# Designing a minibinder against UPF0301 protein HKN24_09475

The target, UPF0301 protein HKN24_09475 from an Acidimicrobiales bacterium: MGRSYAGDLLVSRPDMVDPNFGGTLTFLLEHGDDGAIGIVLNRPSDLAVRDAFPDWAELTPSPRRIFVGGPVQTNAIIALGRNRPDVVPDARFDLPAGLVSVDLDEQAALARGEGLHEVRIFAGYAGWGAGQLEEEMVNDAWWVVPGFVSDVFSESPEMLWTEVLQRNGGDFRWFAHLPQDPSIN

The starting binder, 67 residues long: WPYDPDPEKNRRREERFRREAEAQGGVLVSRLLRVKGGKLYMYLIIPPEEDPEEARAFLERLEERLR

The predicted pose of the binder on its target:
Amino acid sequence: MGRSYAGDLLVSRPDMVDPNFGGTLTFLLEHGDDGAIGIVLNRPSDLAVRDAFPDWAELTPSPRRIFVGGPVQTNAIIALGRNRPDVVPDARFDLPAGLVSVDLDEQAALARGEGLHEVRIFAGYAGWGAGQLEEEMVNDAWWVVPGFVSDVFSESPEMLWTEVLQRNGGDFRWFAHLPQDPSIN
Amino acid sequence: WPYDPDPEKNRRREERFRREAEAQGGVLVSRLLRVKGGKLYMYLIIPPEEDPEEARAFLERLEERLR
């Protein structure tokens, strides 16, 4: 494998109907010869952070919910954070884009004292075995664009798929003209 | 948008979007895309400052990419 796609977004194609990935953006946390791990960014669940992890609710941007990070190990909790702008980046760094892994067993007050600005909490993740993501990319199964830390903490997850495509320009700009899909009705 | 085998449901959805486009002074551009997994409708509400023919050309390129 040439280079890692860690830090990129996998954008689901408009024709993807898979219930786990239709309409999604997946942020790749790791990508190497042994496979890849990603987190779906735009599927908030019905479980509020204040109910599950109340000490963390004030650090969680809107919507303050546990997000569904993917279909693998849906009981596993993955907390991703970003530091305040004045904090020197730490060398904890299998995580792209300046993300930090957050230990929810620590007190939130301690995390704020260490300079943590925001946290988003995910249940489950997306996984690819060795060679699997590369094969899917050869078959054009995903559109791949650069990801940013702000994507992880988006306050408009319902708009994020469209926003990411628009910012990448070219033909993707036409997605700005999709009708709003109000209700299923 | 998923293709619905009931043609009346597809027609009502398209007509709703067409009215929405006209309310903004624009036009609806639509295409039934024939893609690897089947069919889906794509709709773009094109405002008066944009060119509907360029939008149609984009939908043709998108269909080729999704095939």

The binder's second strand met the target's H177 and P179, with a backbone hydrogen bond from I45 to H177. Its second helix lay across the target's W174, F175 and W143, ending beside the loop from R13 to D15. All structures and binding effects here are computed estimates that only experiments could confirm.

Each round mutated the best design so far, called the incumbent.

## The second helix and neighbouring contacts

Round 1 tried Y43F+A55T+R65Y, and there was reason to expect weaker binding. Strand residue 43 still touched the target's P179, and helix residue 55 its W174. Y65 added a hydrogen bond to the target's W143, but the binder's I46 left W174 and L66 lost its backbone hydrogen bond to the target's R13. These losses may have outweighed the addition.

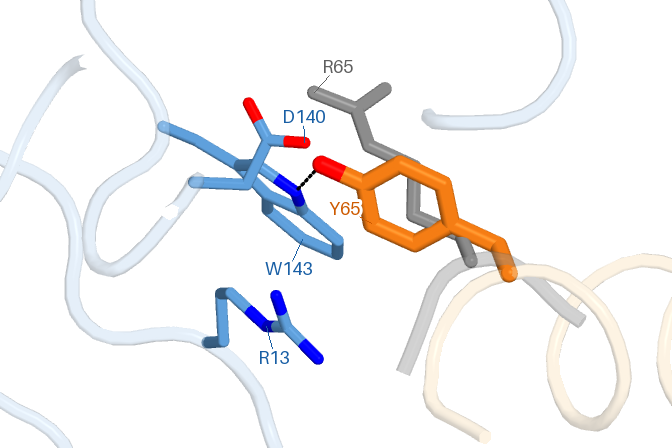
R65Y near target R13, D140 and W143, with the old side chain gray, the new one orange and target residues blue. Only one of the repeated predictions is pictured each time, with dashes for its possible hydrogen bonds; the description keeps to bonds found in a majority of the models.

In round 2, relative to the incumbent, V35K+R61S made the predicted interaction weaker. Loop residue V35 had rested on the target's D15, and helix residue R61 had formed a salt bridge with its D171. Neither replacement held a steady contact. New salt bridges from the binder's E54 and R65 apparently did not compensate.

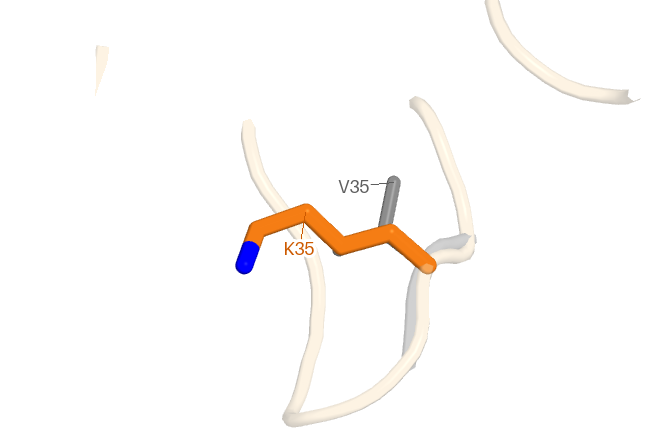
V35K, with the old binder laid onto the new pose and no target residue close enough to draw.

Round 3 introduced E20Q+Y43H, and predicted affinity improved. Q20, in the first helix, grazed the target's P179 and Q180, where glutamate had made no lasting contact. H43 lay against P179 as tyrosine had, both offering a flat ring to the proline. Such small contact changes left the gain unexplained. This variant became the incumbent.

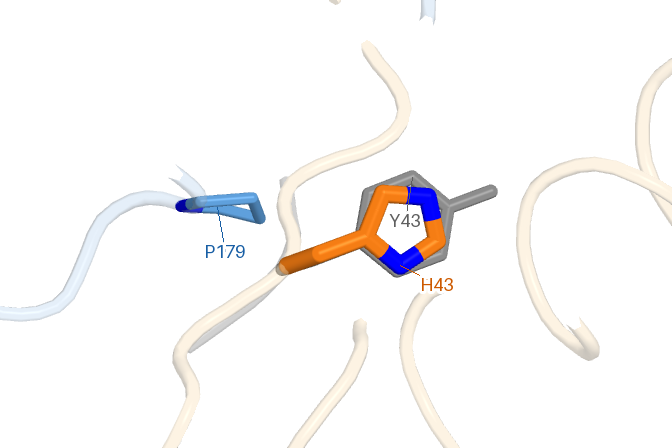
Y43H beside target P179.

## Around the target's W143 and R13–D15 loop

With F58N+R65V+L66E in round 4, predicted binding fell sharply, and no reliable complex emerged. All three positions lay in the second helix. F58 had covered the target's D171, W174 and F175, while R65 had touched W143 and F172. L66 had nestled against R13, P14, D15 and W143. Swapping two hydrophobic side chains for polar ones probably undermined this packing.

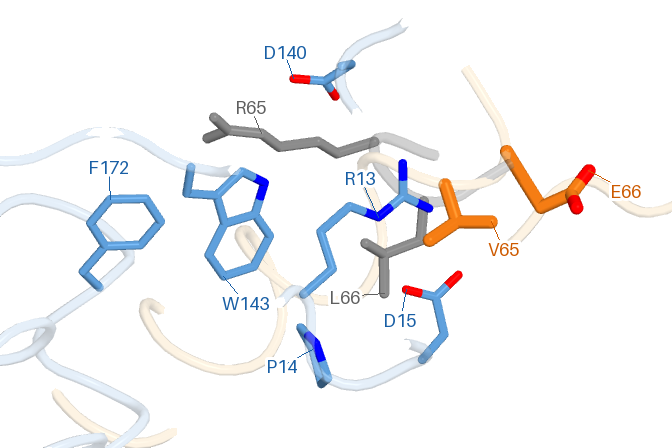
L66E and R65V, laid onto the earlier pose, with target R13, P14, D15, D140, W143 and F172.

Round 5's variant, F17D+V35K+L66Y, showed a large predicted loss in affinity. D17, in the first helix, still reached the target's P179 but offered it a charge instead of an aromatic face. K35 this time formed a salt bridge with the target's D15. Y66 kept R13 and D15 but lost P14, W143 and the backbone hydrogen bond, suggesting that a bulky ring fitted poorly there.

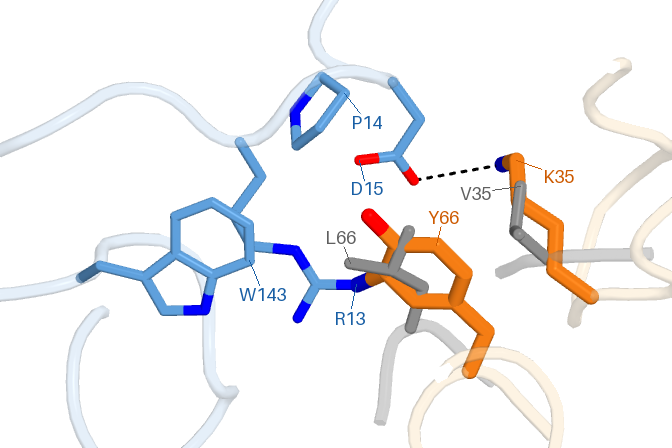
L66Y and V35K with target R13, P14, D15 and W143.

According to the prediction for round 6, R13E+L66P made the binder much worse at holding the target. The binder's own R13, in the first helix, had only brushed the target's N185, and glutamate lost even that. P66 gave up all of leucine's contacts and merely skimmed the target's D140. Proline lacks a backbone amide hydrogen and may have distorted the helix end.

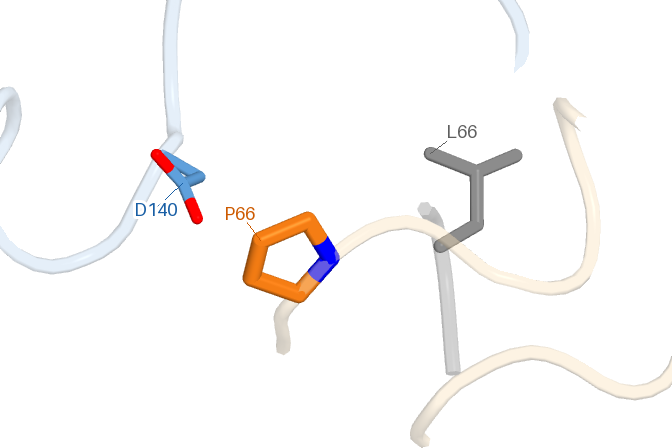
L66P near target D140, with the old binder laid onto the new pose.

Round 7 combined F17W+L44K+L66A, and binding was expected to be far weaker. The binder could not be placed with confidence. Tryptophan enlarged the ring that had met the target's P179, lysine put a charge where strand residue L44 had touched H177 and L178, and alanine shortened residue 66. Any of these could have disrupted the fit.

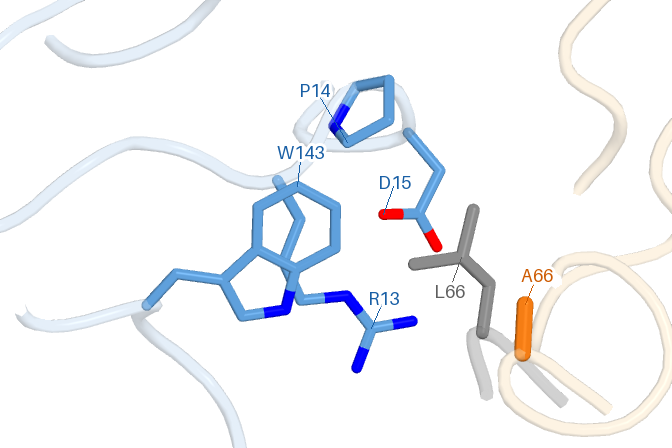
L66A, laid onto the earlier pose, with target R13, P14, D15 and W143.

Against the incumbent, R16Q+L66K in round 8 made the modelled interaction much weaker. Q16, in the first helix, gained a faint contact with the target's P182, while K66 only grazed R13, D15 and D140. The binder's L62 also left F175, and R65 left W143. Since R16 had held no steady contact, losing leucine seemed the likelier cause.

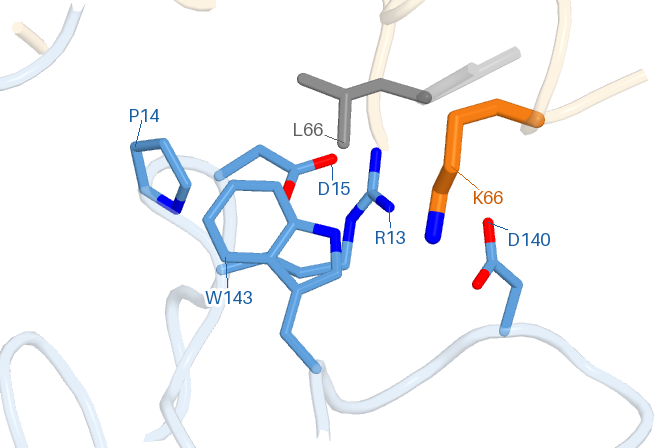
L66K with target R13, P14, D15, D140 and W143.

## The second strand and the loop before it

Round 9 brought L44F+E54L+L66N, after which predicted affinity was greatly reduced. F44 added the target's W174 and F175 to leucine's contacts, and helix residue 54 stayed on W174. N66 traded its packing for a hydrogen bond to the target's D15, while the binder's I46 left H177. The broader aromatic contact apparently could not offset these losses.

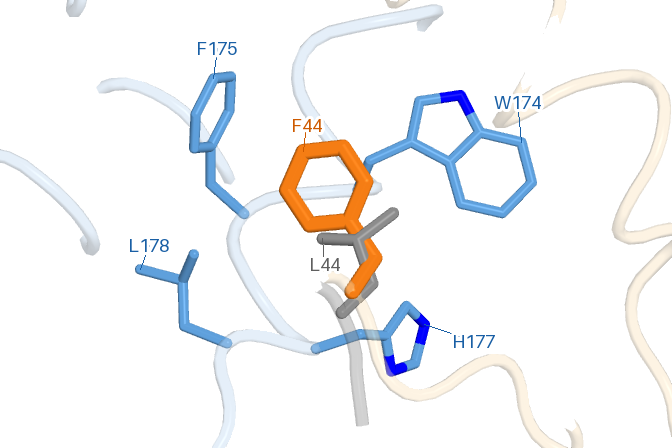
L44F with target W174, F175, H177 and L178.

With H43L+I46Q in round 10, computed binding went down steeply. L43 still met the target's P179, though without a ring. Further along the strand, I46 had touched both W174 and H177, whereas Q46 kept only W174. A polar amide plausibly suited these target rings less than a branched hydrocarbon did, but neither mutation was tested alone.

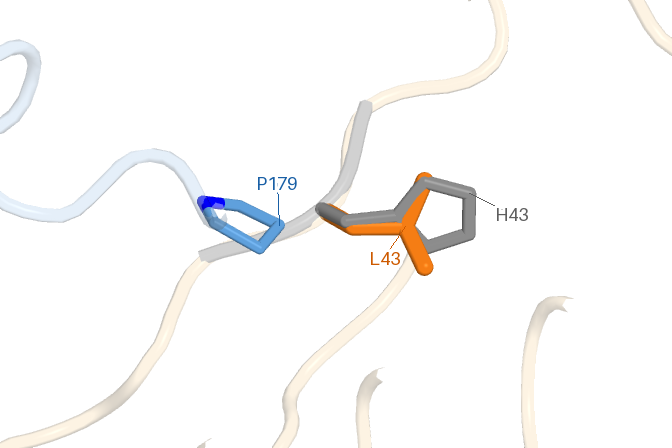
H43L beside target P179.

Round 11's variant, V35T+G37N, gave a predicted gain in affinity. In this binder loop, valine had leaned on the target's D15 and glycine had scarcely reached it. Both new residues touched D15 and hydrogen-bonded to it. Threonine's hydroxyl and asparagine's amide are natural partners for a carboxylate, which could explain the gain. Both joined the incumbent.

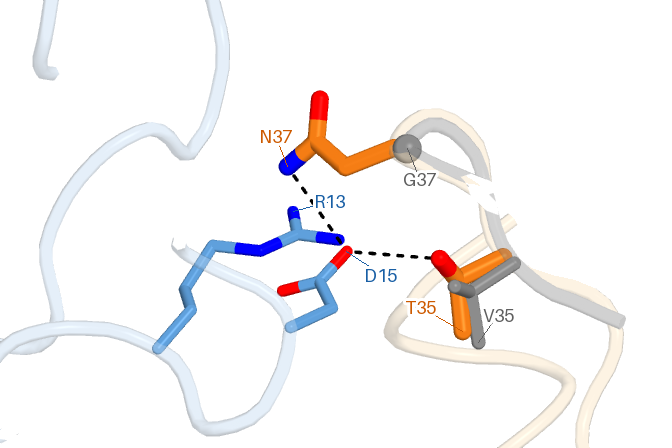
G37N and V35T with target R13 and D15.

According to round 12's prediction, H43V+L44F left the binder far less able to hold the target. No trustworthy pose was found. Valine removed the ring facing the target's P179, and phenylalanine added bulk beside H177 and L178. As in round 9, the effect of F44 could not be separated from that of accompanying mutations.

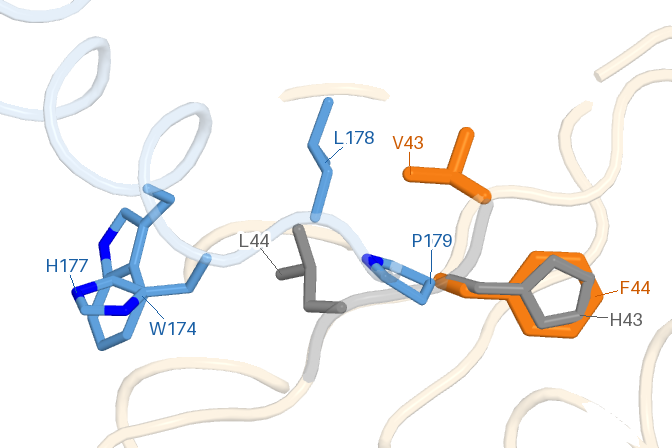
L44F and H43V with target W174, H177, L178 and P179.

## The helix face and the periphery

Round 13 tried H43M+A55M+L66G, and there was reason to expect much weaker binding. The binder's position was again uncertain. Flexible methionines replaced the ring at the target's P179 and the small alanine against W174, where crowding was possible. Glycine removed the side chain that had lain against the target's R13 and P14.

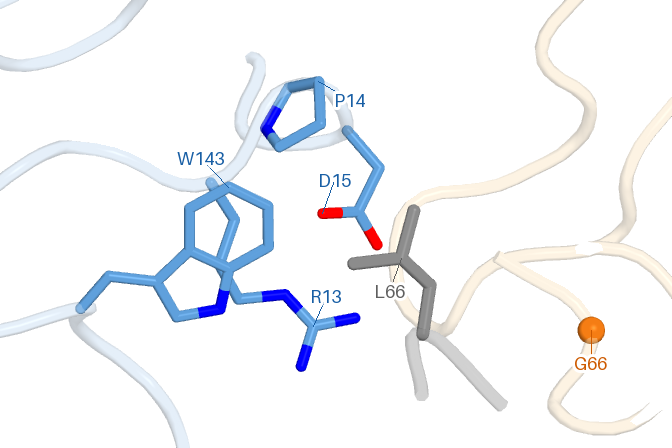
L66G, laid onto the earlier pose, with target R13, P14, D15 and W143.

In round 14, relative to the incumbent, P2R+R34E+R65E made the predicted interaction stronger. R2 lightly touched the target's N185, unlike proline, while first-strand residue 34 stayed out of contact. E65 kept its packing against the target's W143 and added a hydrogen bond. The binder's W1 left P179 for P14 and W161, hydrogen-bonding to P14's backbone, and L66 lost its bond to the target's R13. Y65 had also bonded to W143 in round 1 without a gain, so W1's shift may have mattered too. All three mutations were kept.

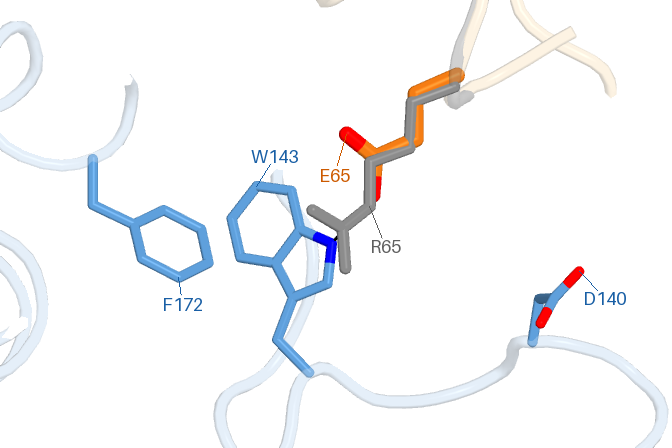
R65E with target D140, W143 and F172.

After G26A+L33M+A57R in round 15, predicted affinity was essentially unchanged. These positions, in a loop, the first strand and the second helix, made no steady target contact before or after, which probably explained the indifference. The incumbent stayed.

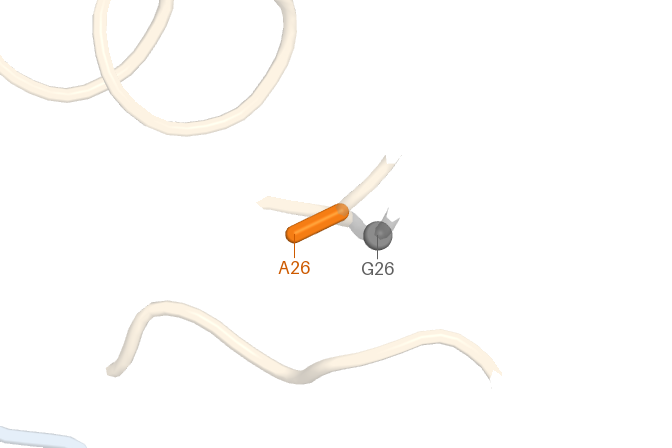
G26A, with no target residue close enough to draw.

## What the target wanted

The best design came from round 14 and carried P2R+E20Q+R34E+V35T+G37N+Y43H+R65E. Its modelled interface was confident, and it was predicted to bind far better than the start.

Its sequence: WRYDPDPEKNRRREERFRRQAEAQGGVLVSRLLETKNGKLYMHLIIPPEEDPEEARAFLERLEEELR

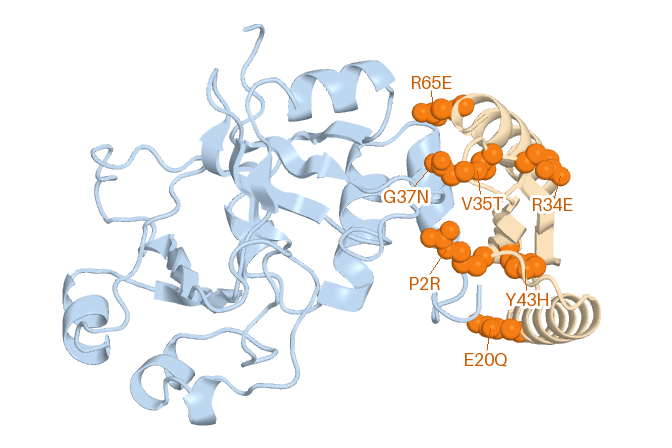
The final complex, with the target pale blue, the binder pale orange and side chains that differ from the start as orange spheres.

The predictions favored a hydrophobic core. The binder's F58 and L62 covered the target's W174, F175 and W143, while L44 and I46 flanked the I45 backbone bond to H177. Rings at binder positions 17 and 43 met P179, and W1 reached P14 and W161.

Around this core, they favored polar partners: T35 and N37 for the target's D15, R61 for D171, E50 and E54 for R173, and E65 for W143.

Above all, the predictions favored keeping leucine at binder position 66. Every variant replacing it fared far worse, although each carried other mutations. With the same caveat, they argued against polar or charged residues at 17, 44, 46 and 58, phenylalanine at 44, lysine at 35, enlarging A55 and removing the ring at 43.